# Reading the interface of a minibinder against a Clostridium DUF2442 protein

The starting design is an 85-residue minibinder with three helices and a three-stranded sheet, which it lays against a DUF2442 domain-containing protein from Clostridium.

Target: MRKLKIVSVECAVVEENYMLLIYFTDGEVKRFDMKPYLKYGLFKELKSKEKFDKVYVDAMDEIVWQNGSGIGADTLYIKGEKDDTIKSIIRTNG

Starting binder: SSEEYYLKIDKENIEDERRNLRKRGVSEELIDEAFEIIKEEGEDIRKSPVVLIDFKFKGEKYRLIVANFKRKSGTFLIQLKVKKL

A model of the two together, with the target as the first chain:
């Protein structure tokens, strides 16, 4: 079995319909559908839009919500759908 | 103008992101610079879901990573990371 590439989450933001947009350390952007998970455990609380919207990236570079629920970077990477949209800006006056 | 994007970012989300950067050891002055950049580049930032902004601060090179999403209400949510290059 080939060794899997280690990736973590740089940034993540919520989108409509319980979707997450995730930027990974290897430069990939993926969208992940949270809807299948909202029926389980602490994720049930995330049906509240106010709670779902407060996602953040913790010190372990995993996605977490304030109630302690979270999704690992490897799950997000493997099951997420690739997106190719990134914009770069270089500021020259420093 | 360019500040218009910043004014549309959810205010509680801004405070959350400042706190998250502090927890990662980003200095207050570097956090302030990141938000000034967001204000200045606002038109370009809001046009893409992920924007990478490379900048210099006090002689060092950094990358500001902005993931952002416009809600149906017209407000934005953001997530930030600042990395030294």
């Amino acid at each position: 079995m080939r060794k899997l590439k280690i990736v973590s989450v740089e940034c993540a933001v919520v989108e409509e319909n319980y979707m997450l947009l995730i930027y990974f350390t290897d430069g990939e952007v993926k969208r992940f559908d949270m809807k299948p998970y909202l029926k389980y455990g602490l994720f049930k609380e995330l049906k509240s839009k106010e709670k779902f919207d407060k996602v953040y990236v913790d010190a372990m570079d995993e996605i977490v919500w304030q109630n302690g629920s979270g999704i690992g970077a490897d799950t997000l990477y493997i099951k997420g759908e690739k997106d190719d949209t990134i914009k770069s800006i270089i500021r020259t006056n420093g | 103008s360019s500040e218009e994007y910043y004014l549309k970012i959810d205010k509680e989300n801004i405070e959350d992101e400042r706190r998250n950067l502090r927890k990662r050891g980003v200095s207050e002055e570097l956090i302030d610079e990141a938000f000034e950049i967001i204000k200045e580049e606002g038109e370009d930032i809001r046009k893409s879901p992920v924007v990478l902004i490379d900048f210099k601060f006090k002689g060092e090179k950094y990358r500001l990573i902005v993931a952002n999403f416009k809600r149906k209400s017209g407000t934005f949510l953001i997530q930030l990371k600042v990395k030294k290059l």

Nothing here was measured: both structures and outcomes are computed predictions.

The binder's first strand pairs with the target's C-terminal strand, binder Leu52 and Asp54 making backbone hydrogen bonds to target Ile89 and Arg91. Its second and third strands cover target Glu10 through Glu16 and nearby Tyr23. From the second helix, binder Glu12 and Asp16 form salt bridges to target Lys54, and binder Arg24 to target Asp61.

Each design below makes substitutions in the best binder so far, called the template, and is compared with it.

## F69L+K83Y

The predicted binding verdict on F69L+K83Y is much worse. Binder Phe69 covers target Val13 through Glu16, and binder Lys83 forms a salt bridge with target Glu10. Leucine offers less flat surface and tyrosine has no positive charge, so either could be costly. The variant cannot be placed reliably, and the starting design remains the template.

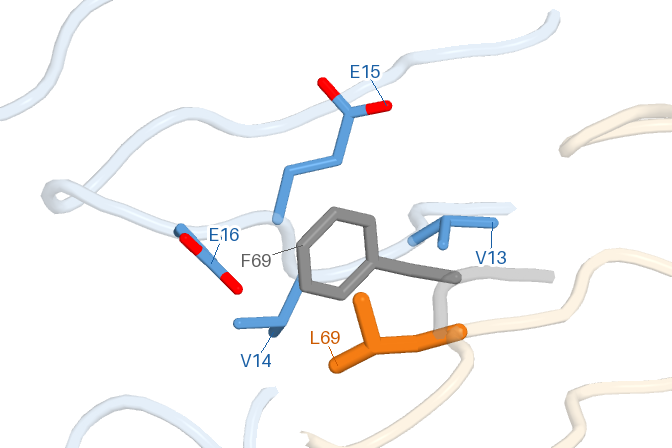
F69L beside target Val13 through Glu16, with the old side chain gray, the new one orange and target residues blue. Throughout, dashed lines are the polar contacts of just the one model drawn; only those that persist from model to model count as bonds in the text.

## K47Q+A67L

Carrying K47Q+A67L, the modelled complex appears more stable than the template's. On the second strand, binder Ala67 reaches only target Val13, whereas leucine also meets Cys11, Ala12, Leu21 and Tyr23. Position 47 makes no lasting contact before or after, so filling this largely hydrophobic patch is the likelier explanation, though it is not isolated. Both substitutions carry forward.

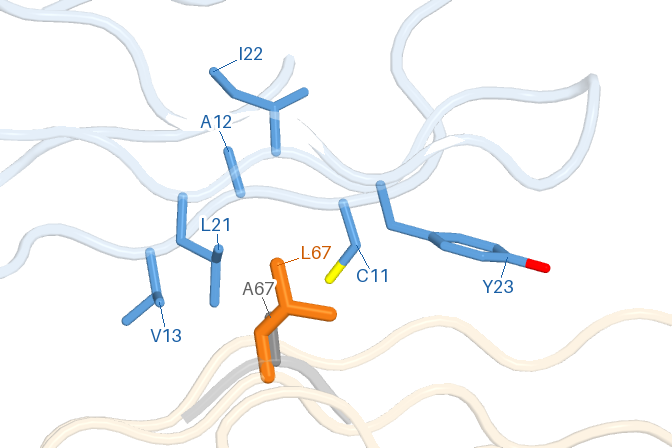
A67L among target Cys11 through Val13 and Leu21 through Tyr23.

## S48E+V50S+F69I

The binder with S48E+V50S+F69I is expected to bind far less avidly than the template. Binder Ser48 rests against target Lys87, Val50 against target Leu21, Val29 and Ile86, and Phe69 against target Glu15 and Glu16. No dependable arrangement emerges, but polar serine plausibly suits Val50's greasy surroundings poorly, and the ring at 69 is gone too.

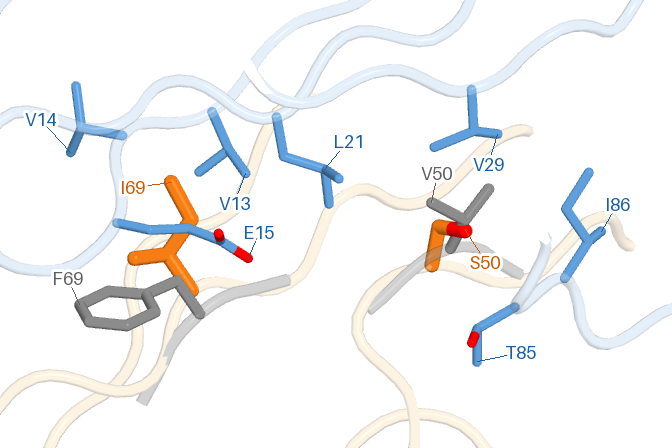
V50S and F69I laid onto the template's pose, near target Val13, Glu15, Leu21, Val29 and Ile86.

## R24K+F69Y

With R24K+F69Y, predicted binding worsens. Binder Arg24 hydrogen-bonds to the backbone of target Asp58 and pairs with Asp61, while lysine only grazes target Val57. Binder Tyr69 keeps the ring's packing and adds a hydrogen bond to the backbone of target Glu16. This suggests that position 24 needs arginine's reach and hydrogen-bonding head, although the tyrosine may have its own cost.

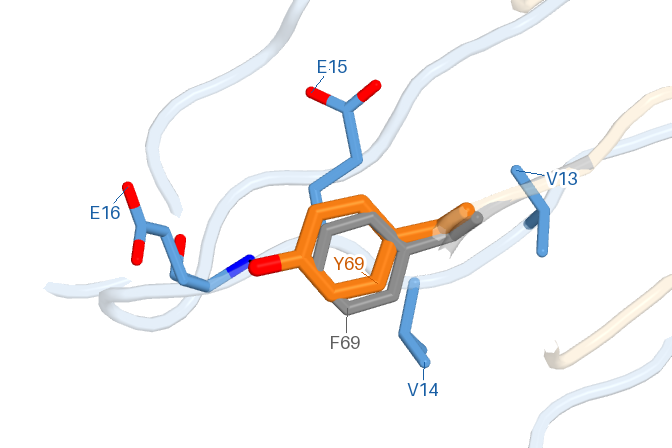
F69Y alongside target Val13 through Glu16.

## R24Q+L52N+K72I

The computed complex looks far less stable with R24Q+L52N+K72I, and its geometry is uncertain. Binder Leu52 lies against target Tyr23 and Ile86 within the strand pairing, where asparagine, polar and a poor strand former, seems ill suited. Binder Gln24 also lacks the charge that paired with target Asp61. Binder Lys72 has only a glancing contact with target Glu16 to lose.

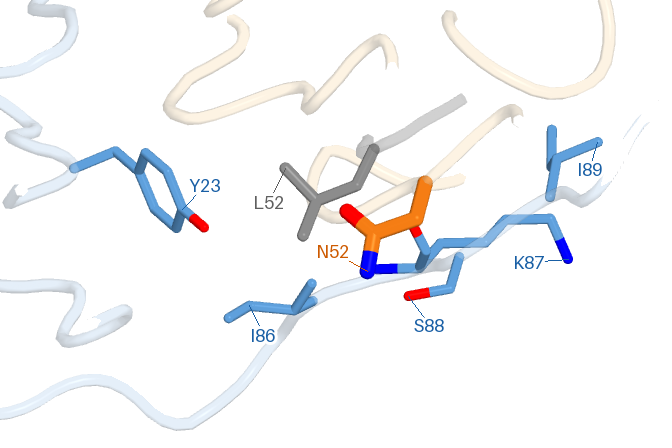
L52N laid onto the template's pose, beside target Tyr23 and Ile86 through Ile89.

## F57L+L67V

F57L+L67V is predicted to bind much less avidly than the template. Binder Val67 still touches target Cys11 through Val13 but falls short of Leu21 and Tyr23, which supports the idea that leucine's length matters. Position 57 has no persistent target contact in either form, though shrinking it could disturb the binder's own fold.

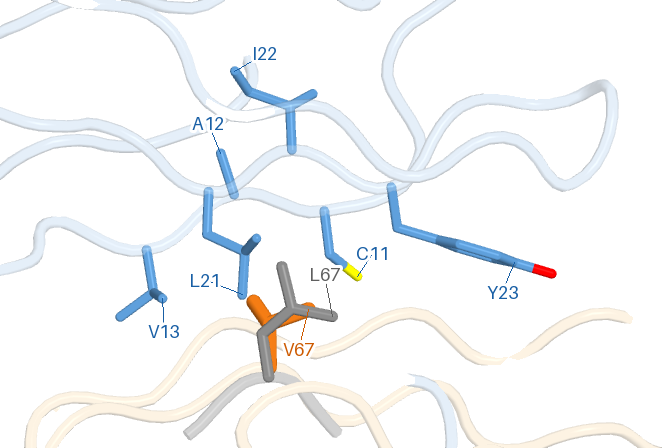
L67V facing target Cys11 through Val13 and Leu21 through Tyr23.

## F69K+Q79H

The computed verdict on F69K+Q79H is a large loss of binding. Binder Phe69 lies along target Glu15 and Glu16, and binder Gln79 against target Ala12 and Val13. Lysine may look a natural partner for glutamates, but their side-chain carbons also give a ring something to lie on. With no trustworthy placement, neither substitution can be singled out.

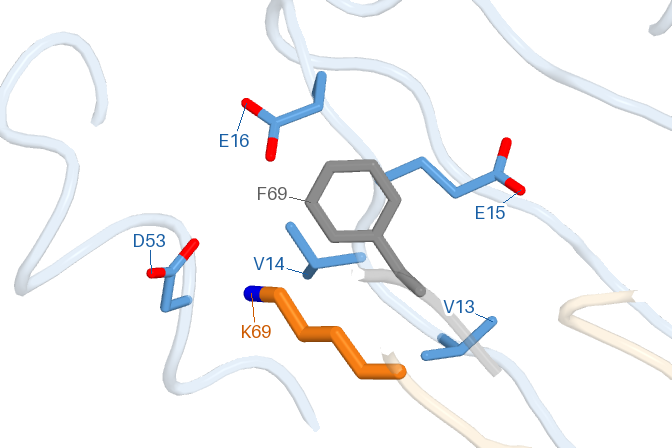
F69K near target Val13 through Glu16 and Asp53.

## V50Y+L52Y

Carrying V50Y+L52Y, the modelled complex appears far less stable and has no well-defined arrangement. Binder Val50 and Leu52 fit against target Leu21, Tyr23, Val29 and Ile86 while their backbones pair with the target's strand. Two tyrosines may simply be too bulky to let those backbones meet.

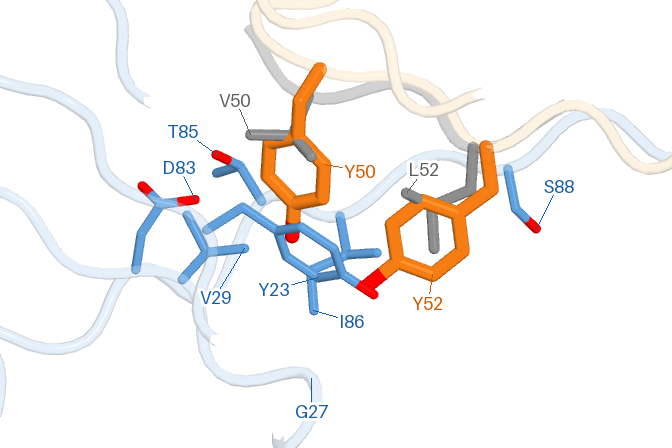
V50Y and L52Y near target Tyr23, Val29, Ile86 and Ser88.

## N68Q+Q79N

The binder with N68Q+Q79N is expected to bind more avidly than the template. On the third strand, binder Gln79 touches target Ala12 and Val13. The shorter asparagine sits against Cys11 and Ala12 and hydrogen-bonds to the Ala12 backbone, a plausible source of the gain. Position 68 only brushes target Val13 either way. Binder Val50 also picks up target Tyr23, and binder Ile65 target Glu10 and Cys11. This becomes the template.

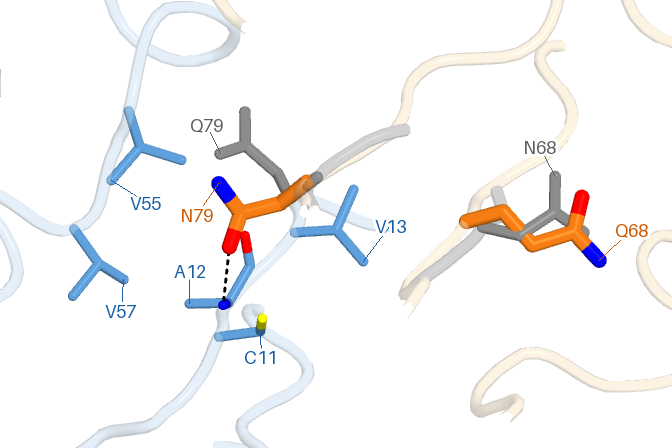
Q79N and N68Q with target Cys11 through Val13, Val55 and Val57.

## L52F+L67F

With L52F+L67F, predicted binding worsens sharply. Both binder leucines touch target Tyr23, and Leu67 also covers target Cys11 through Val13 and Ile22. Two rigid rings could overcrowd this shared patch, although the variant is placed too uncertainly to show it.

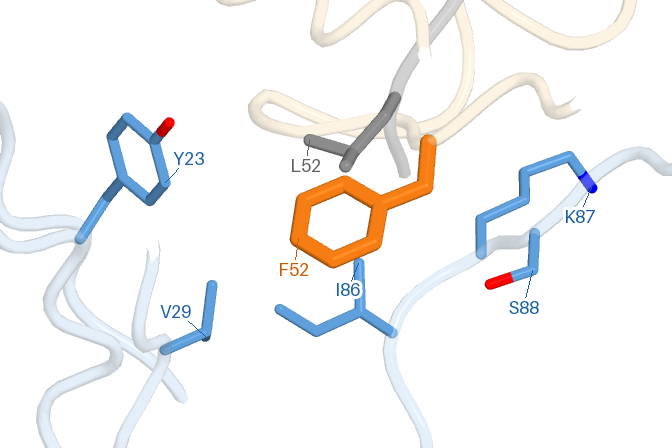
L52F beside target Tyr23, Val29 and Ile86 through Ser88.

## E12Y+N79E

E12Y+N79E leaves the computed complex far less stable, with no reliable geometry. Tyrosine cannot keep binder Glu12's salt bridge to target Lys54. Binder Asn79 hydrogen-bonds to the backbone of target Ala12, and glutamate, being longer, charged and unable to donate such a bond, is probably a poor stand-in.

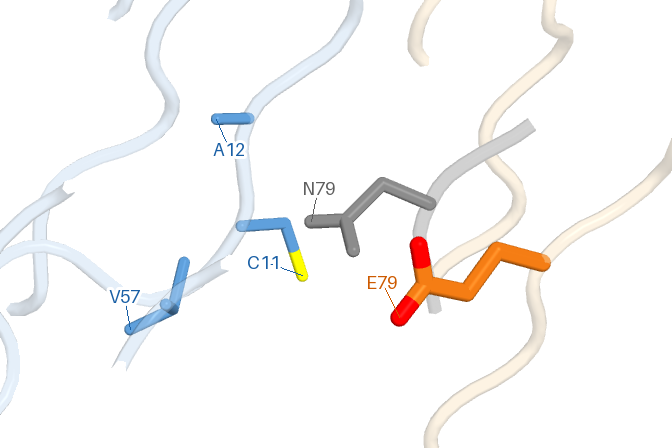
N79E near target Cys11, Ala12 and Val57.

## E41M+D44E+K81Y

E41M+D44E+K81Y is predicted to bind more avidly than the template. In the third helix, binder Glu41 and Asp44 have no consistent target contact, whereas Met41 and Glu44 both reach target Ile90. Binder Tyr81 stays against target Glu10 but gives up lysine's salt bridges to Glu10 and Asp61. Binder Arg24 also moves its backbone hydrogen bonding from target Asp58 to Val9 and Glu10. The added packing may outweigh the lost charge pairs, but the credit cannot be divided. All three substitutions carry forward.

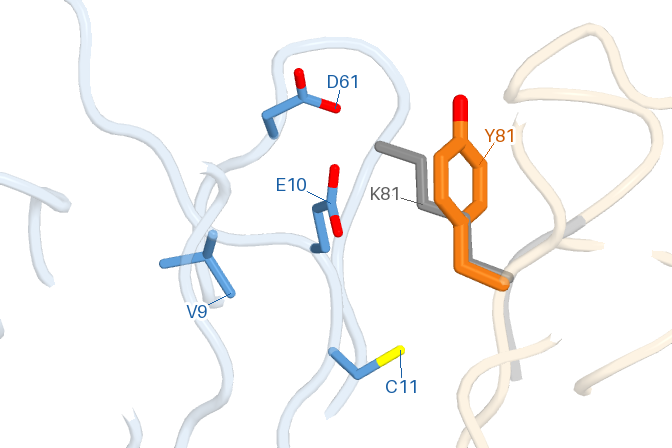
K81Y beside target Val9 through Cys11 and Asp61.

## L67Q+L77F

The predicted verdict on L67Q+L77F is much weaker binding, without a credible placement. Binder Leu67 is nestled among target Cys11 through Val13 and Leu21 through Tyr23, where burying a polar amide would probably be expensive. Phenylalanine also adds bulk where binder Leu77 meets target Asp53.

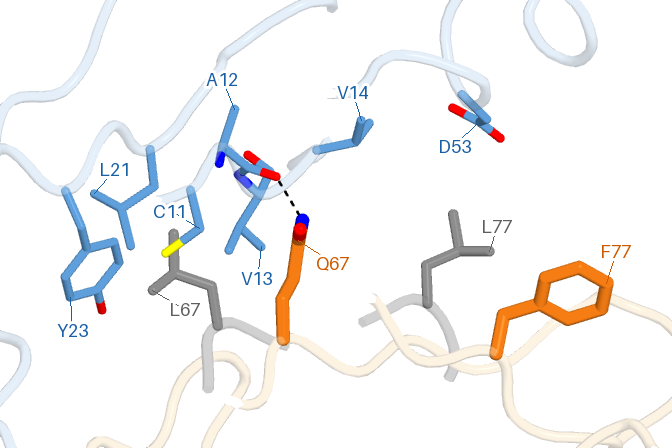
L67Q and L77F with target Cys11 through Val14, Leu21, Tyr23 and Asp53.

## R24I+L67V

Carrying R24I+L67V, the modelled complex appears far less stable than the template's. Isoleucine cannot reproduce binder Arg24's bonds to target Val9, Glu10 and Asp61, and valine at 67 again shortens the reach toward target Leu21 and Tyr23. Both losses are inferred, since the variant's position is unresolved.

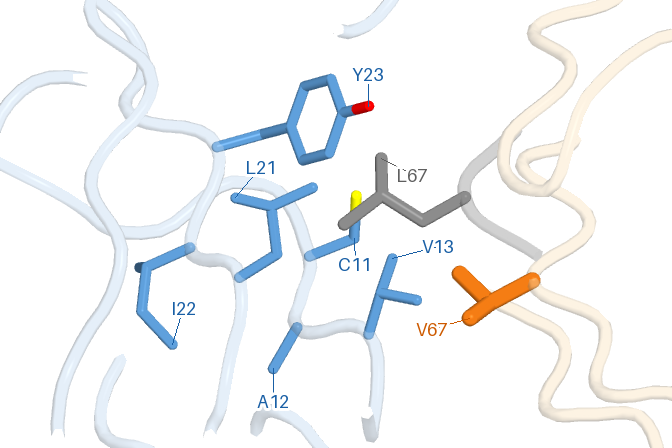
L67V with target Cys11 through Val13 and Leu21 through Tyr23.

## L52V+D54F

The binder with L52V+D54F is expected to bind far less avidly. In the template, binder Leu52 pairs with the backbone of target Ser88 and Ile90, and binder Asp54 with target Ile90 and Thr92. Here the pairing slips by one residue, to target Lys87, Ile89 and Arg91. Position 52 also loses target Tyr23, and position 54 its salt bridge to target Arg91, so backbone pairing alone seems insufficient.

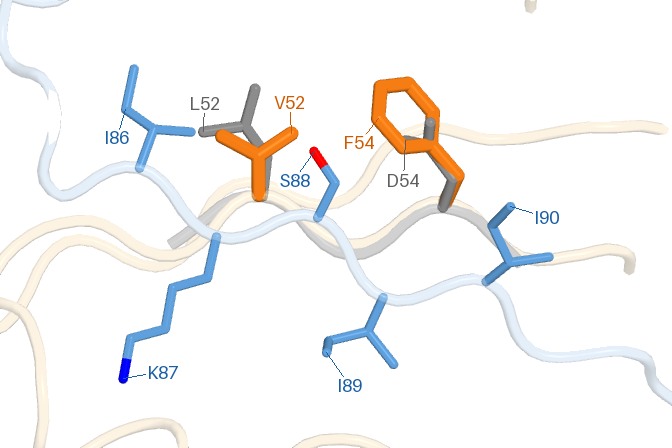
L52V and D54F along target Ile86 through Ile90, with the old binder laid onto the new pose.

## E44M+L77R

With E44M+L77R, computed binding worsens. Position 44 trades target Ile90 for Ile89 and Arg91, while binder Arg77 stays against target Asp53 and adds a hydrogen bond to its backbone. Those contacts do not explain the decline. It may arise elsewhere, as binder Val50, Phe69 and Tyr81 lose touch with target Leu21, Val14 and Glu10, respectively.

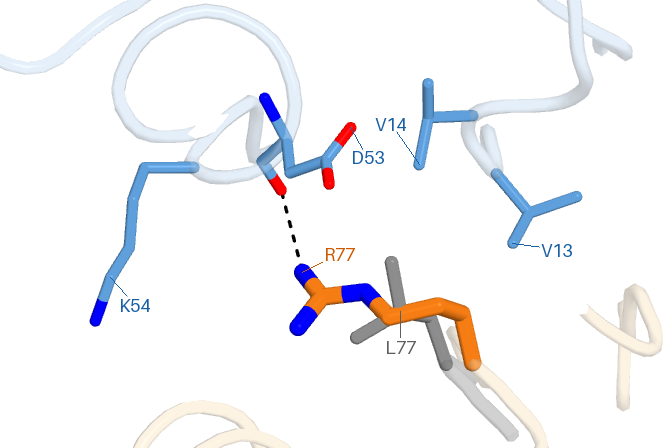
L77R near target Val13, Val14, Asp53 and Lys54.

## N20Q+K56N+K83D

The predicted complex looks far less stable with N20Q+K56N+K83D. Binder Asp83 puts a negative charge beside target Glu10, probably turning lysine's attraction into repulsion. Binder Gln20 still touches target Tyr56 but loses asparagine's hydrogen bond to the Val57 backbone. Position 56 leaves target Gly94 and only skims Asn93, and binder Arg24 loses part of its hold. Any of these could contribute.

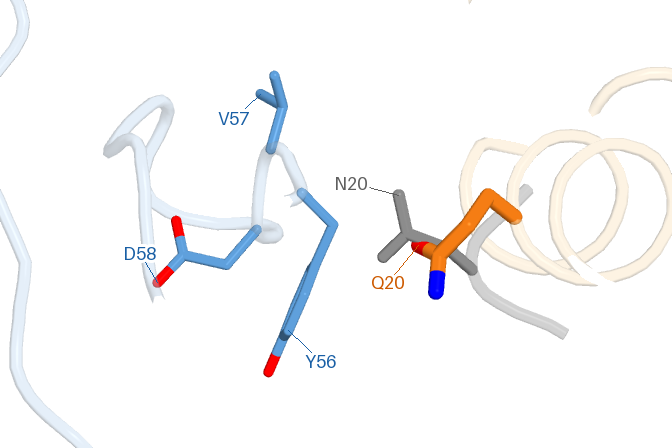
N20Q beside target Tyr56, Val57 and Asp58.

## R71W+L77P+Y81N

R71W+L77P+Y81N is predicted to bind much less avidly than the template. Binder Arg71's salt bridge and Leu77's packing both involve target Asp53, and both disappear: tryptophan turns to target Val14 and Glu16, proline to Val13. Proline also lacks a backbone NH and may distort the third strand. Binder Asn81 hydrogen-bonds to target Glu10 in place of tyrosine's packing.

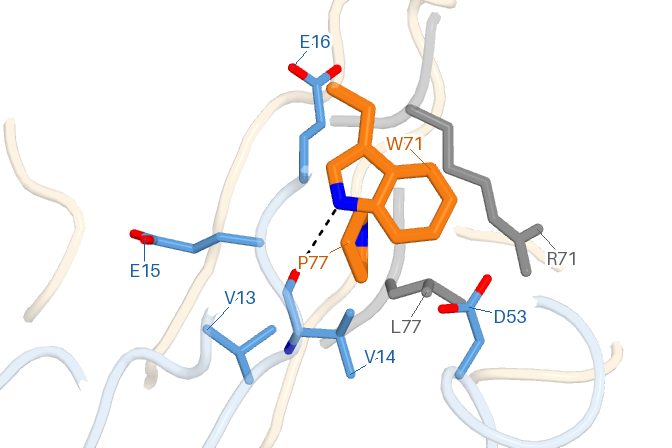
L77P and R71W near target Val13 through Glu16 and Asp53.

## R24L+F69R+L80Y

The computed binding verdict on R24L+F69R+L80Y is worse. Binder Arg69 loses target Glu16 but gains a salt bridge to Asp53 and a hydrogen bond to the Val14 backbone. Binder Leu24 touches only target Ala59, and position 80 stays marginal to target Cys11. Losing the Arg24 network plausibly outweighs anything gained at 69, and the template stands.

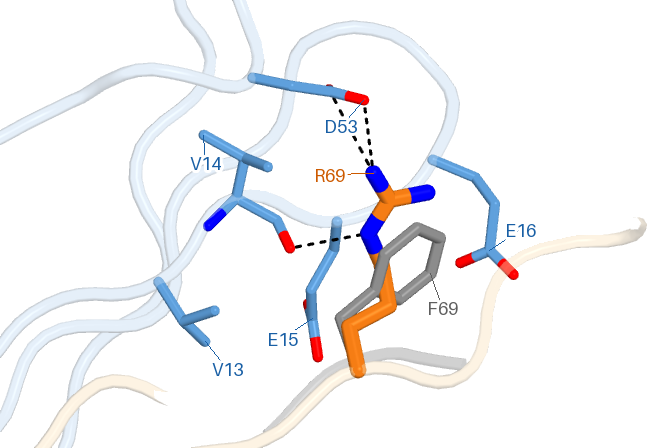
F69R beside target Val13 through Glu16 and Asp53.

## What this target wants from a binder

The best design combines E41M+D44E+K47Q+A67L+N68Q+Q79N+K81Y. It is predicted to bind far better than the start, with a confidently modelled interface.

Final binder: SSEEYYLKIDKENIEDERRNLRKRGVSEELIDEAFEIIKEMGEEIRQSPVVLIDFKFKGEKYRLIVLQFKRKSGTFLINLYVKKL

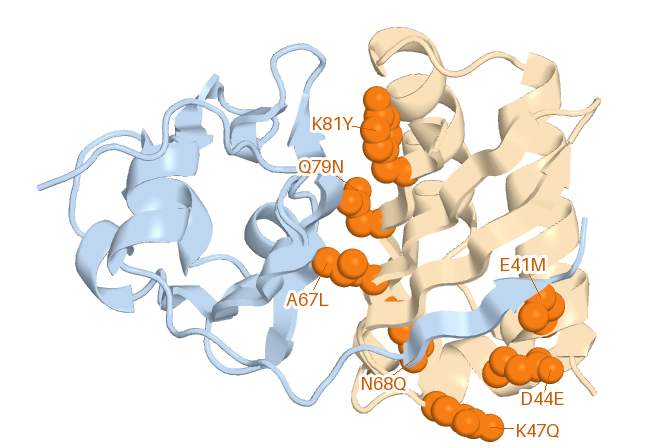
The whole final complex, with the target pale blue, the binder pale orange and side chains that differ from the start as orange spheres.

Substitutions always came in groups, so preferences at single positions are inferences. The predictions favor medium-sized aliphatic side chains over target Leu21 and Tyr23, supplied by binder Val50, Leu52 and Leu67. They also favor pairing with the target's C-terminal strand, with binder Asp54 beside target Arg91 and binder Met41 and Glu44 covering target Ile90.

Around that center, they favor binder Phe69 along target Val14 through Glu16, a short amide at 79 for the backbone of target Ala12, and arginine at 24 for target Asp61 and nearby backbone. The best design also keeps binder Glu12, Arg71 and Lys83 opposite target Lys54, Asp53 and Glu10, respectively.

The predictions argue against aromatic or polar residues at binder positions 50, 52 and 67, shortening either leucine, replacing Arg24 or Phe69, putting proline in the third strand, or setting an acid against target Glu10.